# Fitting a Nanobody to a Phosphopantetheinyl Transferase

A site built from helices, strands and loops poses a mixed chemical problem: a binder must cover nonpolar surface while giving buried polar groups partners to replace water. Here the target is the phosphopantetheinyl transferase (holo-ACP synthase) of *Desulfosalsimonas propionicica*, and the binder is a nanobody (VHH). All structures are predicted, and every verdict on binding is computed from them rather than measured.

Target sequence: MPAVGNDVVDLWADGACGKSRDKRFVCRVLTASEQNRLAESQNPDACLWAMWAAKEAAYKAVSRIFPDISAWPGRYETVFDQAGPARQCAGTVSTPQGAVRMHLDWDENRVHCLGLIGSAGLWQDVTADVLEPAVDVHPEIQPSAKQLSAAARTAAAAAIALHTGLPHALVKIERSRVCQRSAPPVVQINGIEEKIPVSLSHHGRFAAFAFLAPLQAQFAAMCS

Starting nanobody: QVQLVETGGGLVQTGGSLRLSCKASGRTISTDIMGWFRQAPGKERDFVAKIGAGAGSTTYADSVKGRFTISRDNASNMVYLLMNNLKPEDTAVYYCAALGRSRGPGGFRLFRFYWGQGTQVTVSS

The predicted pose of the binder on its target:
């Protein structure tokens, strides 16, 4: 069963800048191998948050399939395969339930990691974006968590609507209230829950999303 | 860095017309699905129109069919929205959007979604 996760970290947000020097945190969240990678990095904050984002993205993907999987960062290990084009990297994250494929990109302001469960060919069906919501034209003014969450949901729904051609009003991204308080987001089209894996993230100035759907896929709502 | 910049918004009377333009920089949009969305005050952002890659087909929200026309000029890296017979209900911030492939890990391409900054359209009664 394919799944997708994503995580974004604002490198300049409170609690993020300088966190690579917090030895207690580093020892708690990174494996020994990852700590060695951090020690060799010319940009320790970006390196720390890249590995953190990778673990979070992997957890979000794997917990869709295995809801009881441990969220403890020490059970996840990021392995980089190859540097991609400028500021990109591919690799895997080892989890208690197997490896998750990852794609990482970053710049001087943020890191963003995608996690994918499934064949490598499924990357062609992943849609993703990182947003800096327009309410703020000044870098030091940060949106609220509510505003960021809404921006992520709005952008994901808009991308799905653009992908399908359905009116945006028919595309909703909701959380289940029947099973758990913190149930993962689901895509509904015209009130029908679709099997479109979706992941939302926000931090600092940024919101992000990823979803997994083939281009021109037929959806249940479109067939009725 | 990819940027989509909307222009052509403004104040117009009911029944009037406007043409919105979207200029893309940082990528060639000829292979992208391009679209327009709008957000009225207090409402969620809503789909208006899309145009497929190349000589791709067009799709419109029911509320704008027959009144709005999306088009593209790939040579100038532009997308347009011609809005005729405007109504007060069309008052919104209009956003250009692109859904296009970028290189991903292992040589595979993945879709990236891009927004513009928006342009205000106000239709007076």
């Amino acid at each position: 069963m394919p799944a997708v996760g994503n995580d974004v970290v604002d490198l300049w947000a409170d609690g993020a800048c300088g966190k690579s020097r917090d030895k207690r945190f580093v020892c708690r969240v990174l494996t020994a191998s990852e700590q060695n990678r951090l020690a060799e990095s010319q940009n320790p904050d970006a390196c720390l948050w890249a590995m953190w984002a990778a673990k979070e993205a992997a957890y979000k993907a794997v917990s869709r399939i295995f809801p009881d999987i441990s969220a403890w960062p020490g059970r996840y290990e990021t392995v980089f395969d190859q540097a991609g084009p400028a500021r990109q990297c591919a690799g895997t994250v080892s989890t208690p339930q197997g490896a998750v494929r990852m794609h990482l990109d970053w710049d001087e302001n943020r890191v963003h990691c995608l996690g994918l469960i499934g064949s490598a060919g499924l990357w062609q069906d992943v849609t993703a974006d990182v947003l800096e919501p327009a309410v703020d034209v000044h870098p030091e003014i940060q949106p609220s968590a509510k505003q960021l969450s809404a921006a992520a949901r709005t952008a994901a729904a808009a991308a799905i609507a653009l992908h399908t051609g359905l009116p945006h009003a028919l595309v909703k991204i909701e959380r289940s209230r029947v099973c758990q308080r913190s149930a993962p987001p689901v895509v509904q089209i015209n009130g029908i829950e679709e099997k479109i894996p979706v992941s939302l993230s926000h931090h600092g100035r940024f919101a992000a999303f990823a979803f997994l759907a083939p281009l021109q896929a037929q959806f249940a709502a479109m067939c009725s | 860095q990819v940027q989509l910049v909307e222009t052509g918004g403004g104040l117009v009377q009911t029944g009037g017309s406007l043409r919105l333009s979207c200029k893309a920089s940082g990528r060639t949009i000829s292979t992208d699905i391009m679209g327009w969305f709008r957000q009225a005050p207090g409402k969620e952002r809503d789909f208006v129109a899309k145009i497929g890659a190349g000589a791709g087909s067009t799709t419109y929200a029911d509320s704008v069919k027959g009144r709005f026309t999306i088009s593209r000029d790939n040579a100038s890296n532009m997308v347009y929205l011609l809005m005729n017979n405007l109504k007060p209900e069309d008052t919104a911030v209009y956003y250009c959007a692109a859904l296009g492939r970028s290189r991903g890990p292992g040589g595979f391409r993945l879709f990236r979604f891009y927004w513009g900054q928006g342009t205000q359209v106000t239709v007076s009664s």

Numbering runs sequentially along each chain, without an antibody scheme. Substitutions are always in the nanobody, and each mutant is made from, and compared with, the best design so far.

## Mutant 1

Problem: In CDR3, Phe113 pairs its backbone with target Ala128 and packs against target Asp129, Ala158, Ala159, Leu162 and Phe209. What follows from changing phenylalanine 113 to tyrosine?

Solution: The mutant underperforms badly in silico, and no reliable complex emerges. The added hydroxyl probably lacks room or a hydrogen-bond partner in this largely nonpolar pocket.

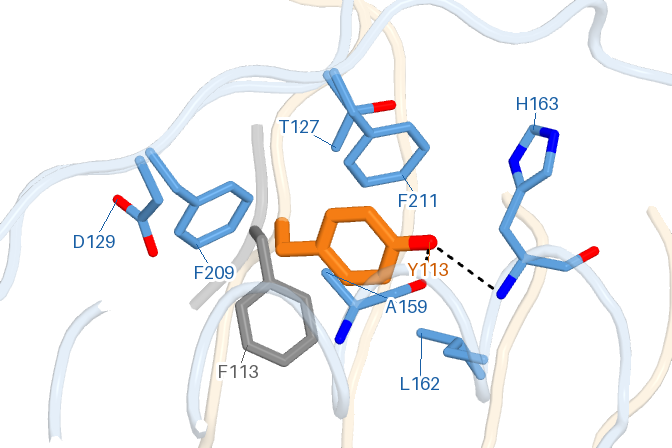
Phenylalanine 113 (gray) to tyrosine (orange), with target residues including Ala159, Leu162 and Phe209 in blue. Throughout, dashed lines are the polar contacts of just the one model drawn; the description keeps to bonds found in a majority of the models.

## Mutant 2

Problem: CDR3's Arg103 grazes target Gln88, while Phe113 occupies its pocket. How does arginine 103 to histidine fare alongside phenylalanine 113 to tyrosine?

Solution: The pair comes out far behind in the prediction, again without a dependable pose. Tyrosine alone has this effect, so the histidine's influence is unknown.

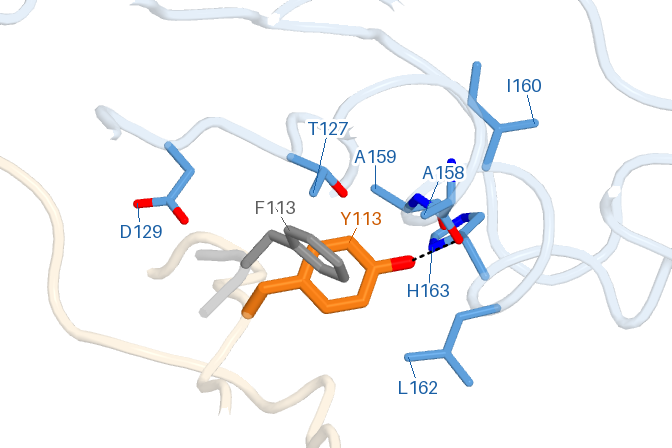
Phenylalanine 113 to tyrosine, near target Asp129, Ala158 and Leu162.

## Mutant 3

Problem: Leu99 of CDR3 rests against target Thr127, Leu162 and His163. What does leucine 99 to glycine do?

Solution: It underperforms by a wide margin in silico, leaving the nanobody's placement uncertain. Removing the side chain likely opens a cavity and loosens the base of the loop.

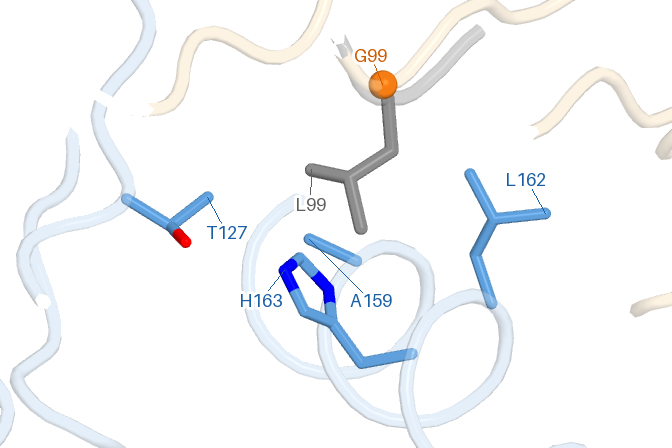
Leucine 99 to glycine, beside target Thr127, Leu162 and His163.

## Mutant 4

Problem: CDR3's Phe111 forms backbone hydrogen bonds with target Val126 and Ala128 and lies against target Thr127 and Leu215. What is the effect of phenylalanine 111 to serine?

Solution: Serine comes out ahead in the prediction and is carried forward. It keeps the backbone bonds and the target Thr127 contact but gives up target Leu215. Elsewhere, Arg103 gains a backbone hydrogen bond to target Gln88, Pro105 reaches target Gly84, and Leu110 meets target His103. A smaller side chain may let the whole loop settle more closely.

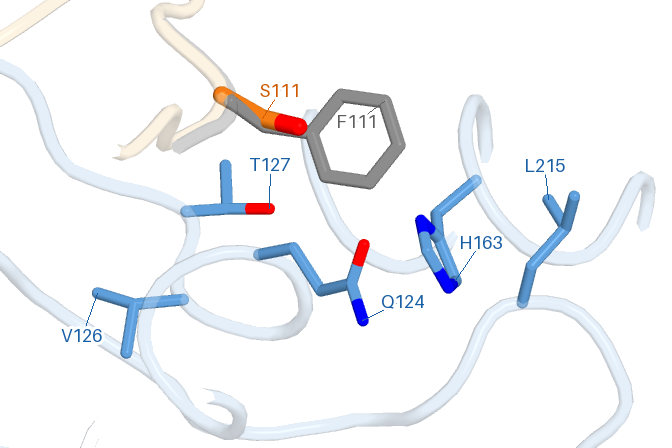
Phenylalanine 111 to serine, with target Val126, Thr127 and Leu215.

## Mutant 5

Problem: Thr59 of CDR2 sits on target Gly165, and Gly104 of CDR3 skims target Pro85 and Gln88. What happens with threonine 59 to aspartate plus glycine 104 to phenylalanine?

Solution: This mutant underperforms in silico. Phe104 packs against target Gln88 and His103, but Asp59 scarcely reaches target Gly165. Hydrogen bonds from Lys50 to target His163 and from Arg103 to target Gln88 disappear, as does Phe47's contact with target Pro167. Either the charge or the bulk could be displacing neighbors.

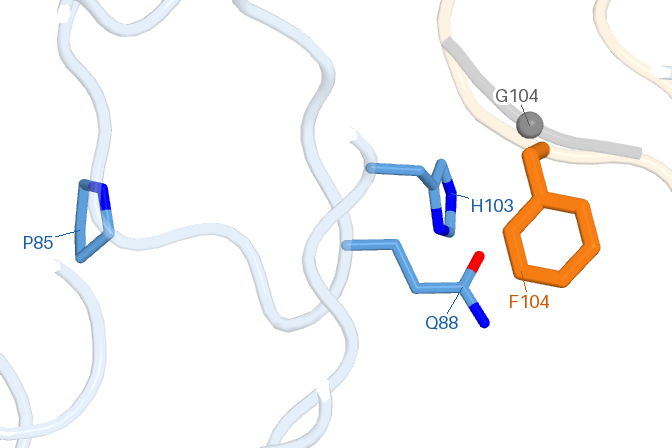
Glycine 104 to phenylalanine, near target Pro85, Gln88 and His103.

## Mutant 6

Problem: In CDR3, Arg101 hydrogen-bonds to the backbone of target Gln124, and Arg109 brushes target Trp123 and Gln124. How do arginine 101 to leucine and arginine 109 to serine fare?

Solution: Together they come out far behind in the prediction. Ser109 pairs its backbone with target Gln124, which Leu101 hardly touches. Leucine's side chain cannot replace arginine's hydrogen bond, a plausible cost, though neither substitution is tested alone.

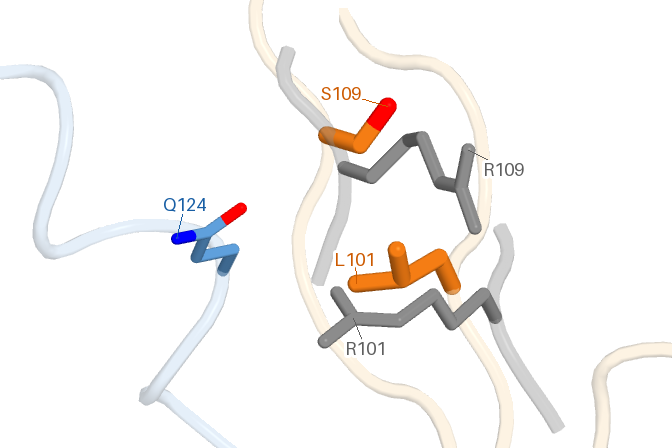
Arginine 101 to leucine and arginine 109 to serine, around target Gln124.

## Mutant 7

Problem: Met34 of CDR1 lightly touches target Leu162, and Pro105 of CDR3 nestles against target Gly84, Gln88, Cys89, Ala90 and His103. What comes of methionine 34 to phenylalanine with proline 105 to threonine?

Solution: The mutant underperforms heavily in silico. Phe34 remains marginal to the interface. Thr105 hydrogen-bonds to the backbone of target Cys89 but stops packing against target Gln88 and His103, and Arg103 loses its backbone bond. Proline's rigidity may be missed, or Phe34 may crowd the nanobody's core.

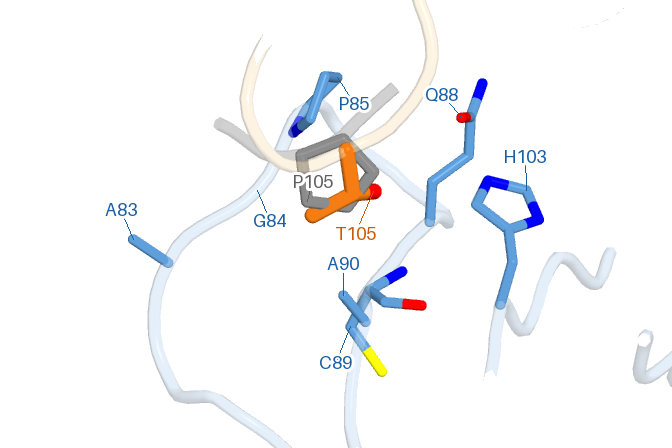
Proline 105 to threonine, against target Gly84, Gln88, Cys89 and Ala90.

## Mutant 8

Problem: CDR1's Ile33 leans on target Leu162, and CDR3's Arg112 forms a salt bridge with target Asp105. Where do isoleucine 33 to arginine and arginine 112 to tyrosine lead?

Solution: They come out behind in the prediction. Arg33 hydrogen-bonds to target His163, Tyr112 only grazes target His103 and Ala128, and Arg103's bond to target Gln88 is lost. The new hydrogen bond apparently cannot repay the missing salt bridge and nonpolar packing.

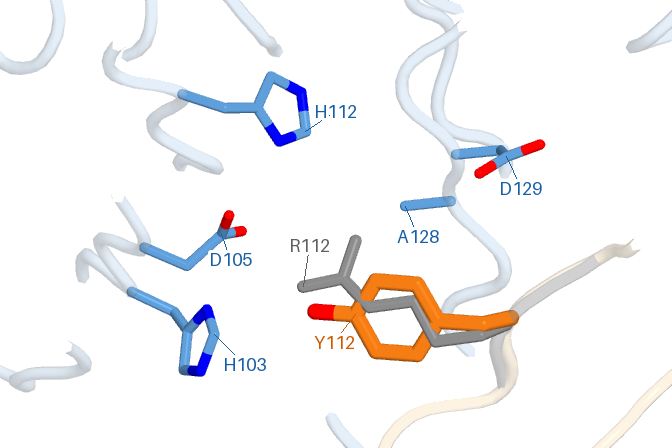
Arginine 112 to tyrosine, near target His103, Asp105 and Ala128.

## Mutant 9

Problem: In CDR3, Phe108 contacts target His103 and Trp123, and Leu110 also meets target His103. What results from phenylalanine 108 to isoleucine with leucine 110 to phenylalanine?

Solution: The mutant outperforms the best design so far in silico, and both substitutions stay. Ile108 retains target Trp123, while Phe110 spans target His103, Leu114 and Val126. A ring at 110 may cover these strands better, offsetting lost framework contacts with target Pro167 and His168, but the credit belongs to the pair.

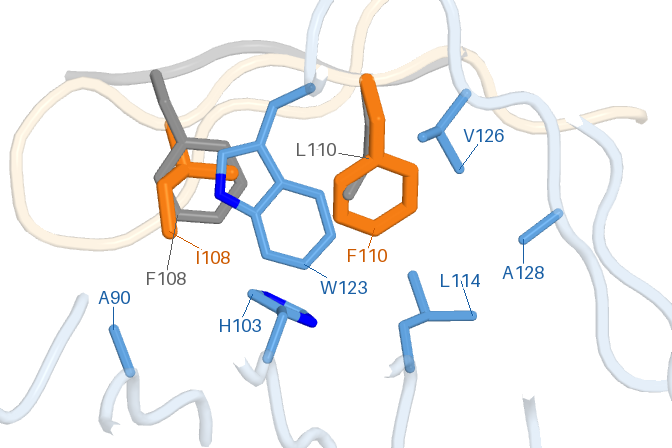
Phenylalanine 108 to isoleucine and leucine 110 to phenylalanine, with target His103, Leu114, Trp123 and Val126.

## Mutant 10

Problem: Arg112 pairs with target Asp105, and Phe113 presses on target Ala158, Ala159 and Leu162. What about arginine 112 to tyrosine plus phenylalanine 113 to leucine?

Solution: This combination comes out far behind in the prediction, with no trustworthy pose. Removing a salt bridge while shrinking its nonpolar neighbor may leave this stretch poorly anchored.

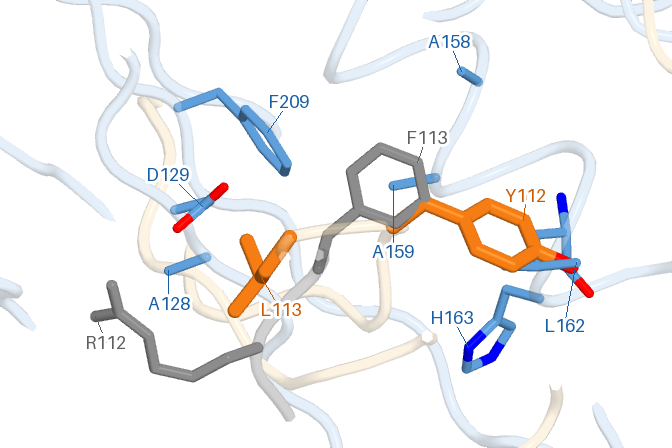
Arginine 112 to tyrosine and phenylalanine 113 to leucine, laid onto the earlier design's pose near target Asp129, Ala159 and Leu162.

## Mutant 11

Problem: Gly35 of CDR1 just reaches target Leu162, and Gly106 of CDR3 skims target Gln82. How does the design respond to glycine 35 to phenylalanine and glycine 106 to proline?

Solution: It underperforms severely in silico and cannot be placed with confidence. No contacts are available to explain this, but the ring may clash, or proline may forbid a turn that glycine allows.

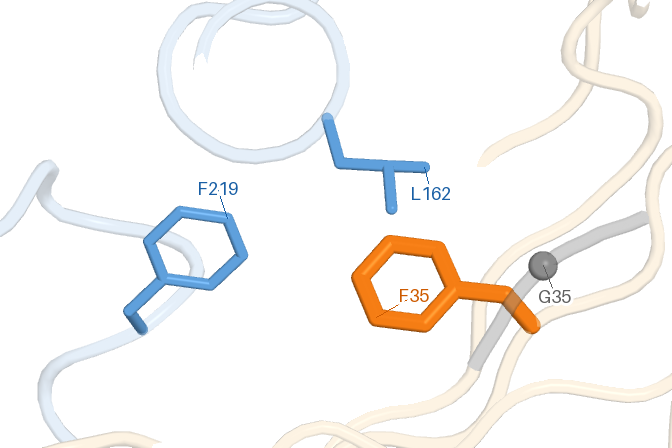
Glycine 35 to phenylalanine, near target Leu162 and Phe219.

## Mutant 12

Problem: CDR3's Ser102 has no lasting target contact, while Phe113 lies against target Ala158, Ala159 and Leu162. What do serine 102 to leucine and phenylalanine 113 to leucine produce?

Solution: The pair comes out ahead in the prediction and is kept. Leu102 brushes target Gln88, and Leu113 packs only against target Ala159. Ile108 gains target His103 as Pro105 loses it, and Arg112 now lies against target Asp129, its new salt-bridge partner. The loop seems to reseat itself, though neither substitution can be credited alone. Since leucine is acceptable at 113 here, suspicion in mutant 10 shifts toward Tyr112.

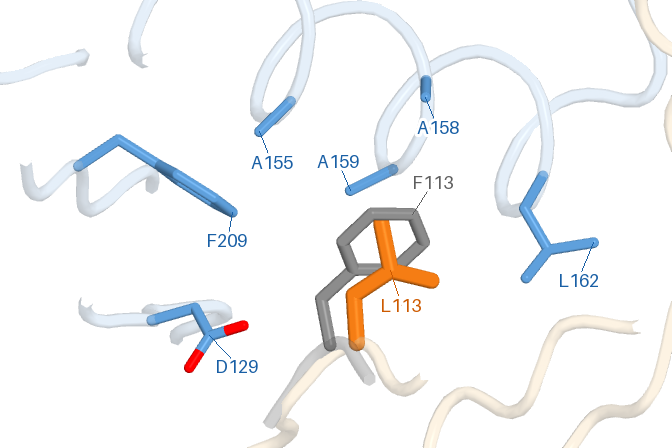
Phenylalanine 113 to leucine, among target Asp129, Ala158, Ala159 and Leu162.

## Mutant 13

Problem: Pro105 covers target Gly84, Gln88, Cys89 and Ala90, while Ser111 touches target Thr127 and pairs with the backbone on either side of it. How do proline 105 to glutamate and serine 111 to phenylalanine fare?

Solution: The mutant underperforms in silico. Glu105 makes backbone hydrogen bonds to target Gln88 and His103 but leaves target Gly84. Phe111 keeps the backbone pairing and adds packing with target Val126 and Leu215, while Phe47 loses target Leu166. Bulk at 111 may hinder the loop, as mutant 4 suggests, and losing proline may loosen it.

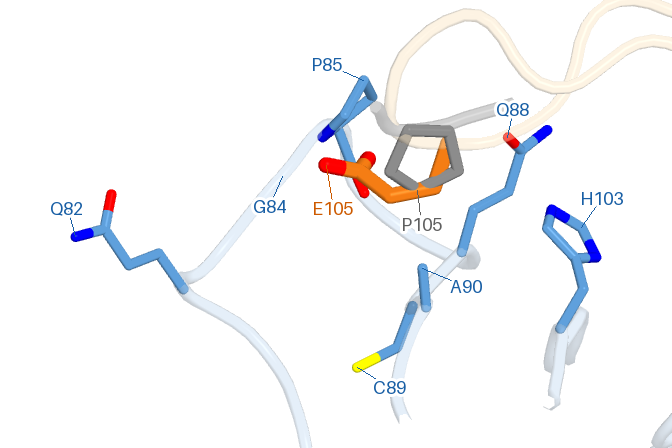
Proline 105 to glutamate, beside target Gly84, Gln88 and His103.

## Mutant 14

Problem: Ala97, at the start of CDR3, makes only glancing contact with target Leu162. What does alanine 97 to glutamate do?

Solution: It comes out far behind in the prediction. Glu97 merely grazes target Ala158 and Leu162, while the framework loses Asp46's hydrogen bond to target His168 and Trp115's contact with target Ala158. A longer, charged side chain is probably costly to bury beside this nonpolar helix face.

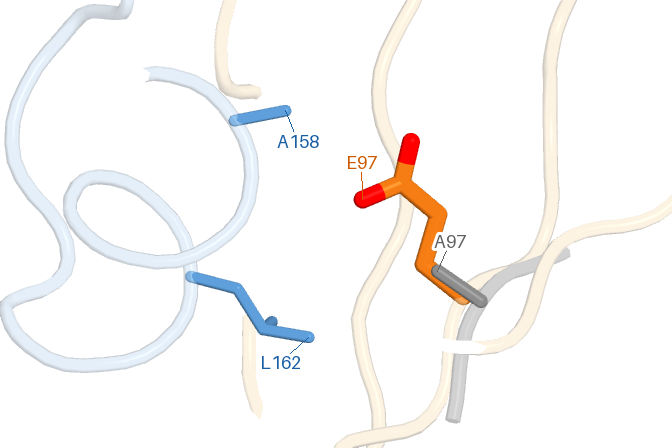
Alanine 97 to glutamate, near target Ala158 and Leu162.

## Mutant 15

Problem: Ser111 pairs with the backbone of target Val126 and Ala128, and Arg112 forms a salt bridge with target Asp129, close to the like charge of target Arg110. What follows from serine 111 to isoleucine and arginine 112 to alanine?

Solution: The mutant underperforms greatly in silico and docks differently. Ile111 now meets target His103 and Trp123, while Ala112 skims target Gln88 and Ala90. Added bulk, the missing salt bridge, or both may undo the strand pairing.

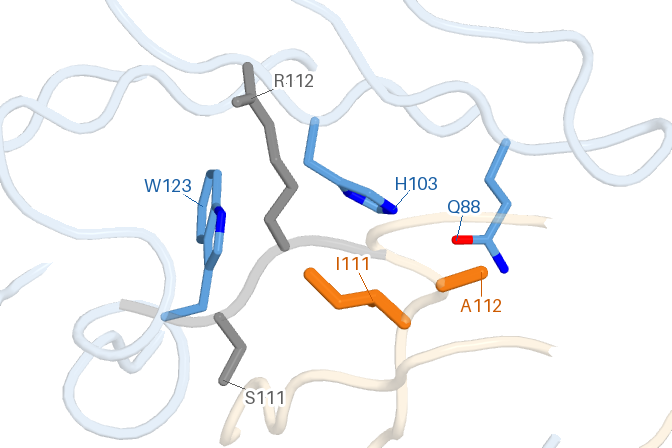
Serine 111 to isoleucine and arginine 112 to alanine, with the old binder laid onto the new pose near target Gln88, His103 and Trp123.

## What the predictions favor

The best design overall is mutant 12, which far outperforms the start in silico and has a confidently predicted interface. It carries serine 102 to leucine, phenylalanine 108 to isoleucine, leucine 110 to phenylalanine, phenylalanine 111 to serine and phenylalanine 113 to leucine.

Final nanobody: QVQLVETGGGLVQTGGSLRLSCKASGRTISTDIMGWFRQAPGKERDFVAKIGAGAGSTTYADSVKGRFTISRDNASNMVYLLMNNLKPEDTAVYYCAALGRLRGPGGIRFSRLYWGQGTQVTVSS

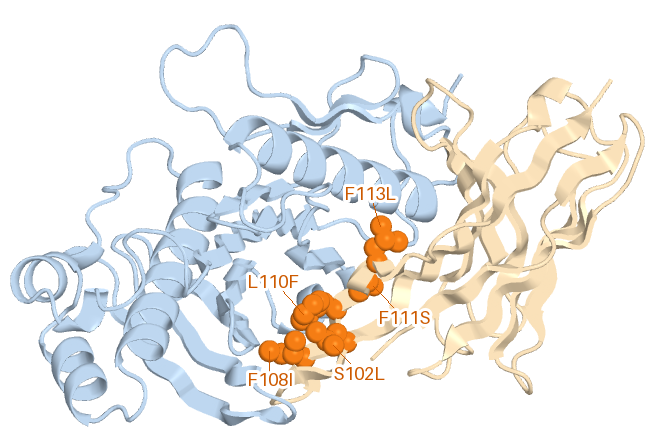
The final complex, with the target pale blue, the nanobody pale orange and side chains that differ from the start as orange spheres.

The predictions favor a CDR3 that pairs its backbone with target Gln124, Val126 and Ala128, using a small serine at 111. Around that pairing, they favor nonpolar Ile108 and Phe110 over target His103, Leu114 and Trp123, proline at 105, and arginines at 101 and 112 for a hydrogen bond and a salt bridge. These surrounding preferences rest on paired substitutions and are less certain.

The helix around target Leu162 suits nonpolar cover from nanobody Ile33, Phe37, Phe47, Leu99, Trp115 and leucine or phenylalanine at 113, with Asp46 and Lys50 hydrogen-bonding to the target's backbone. The clearest things to avoid in these models are tyrosine at 113, glutamate at 97, glycine at 99 and a bulky ring at 111.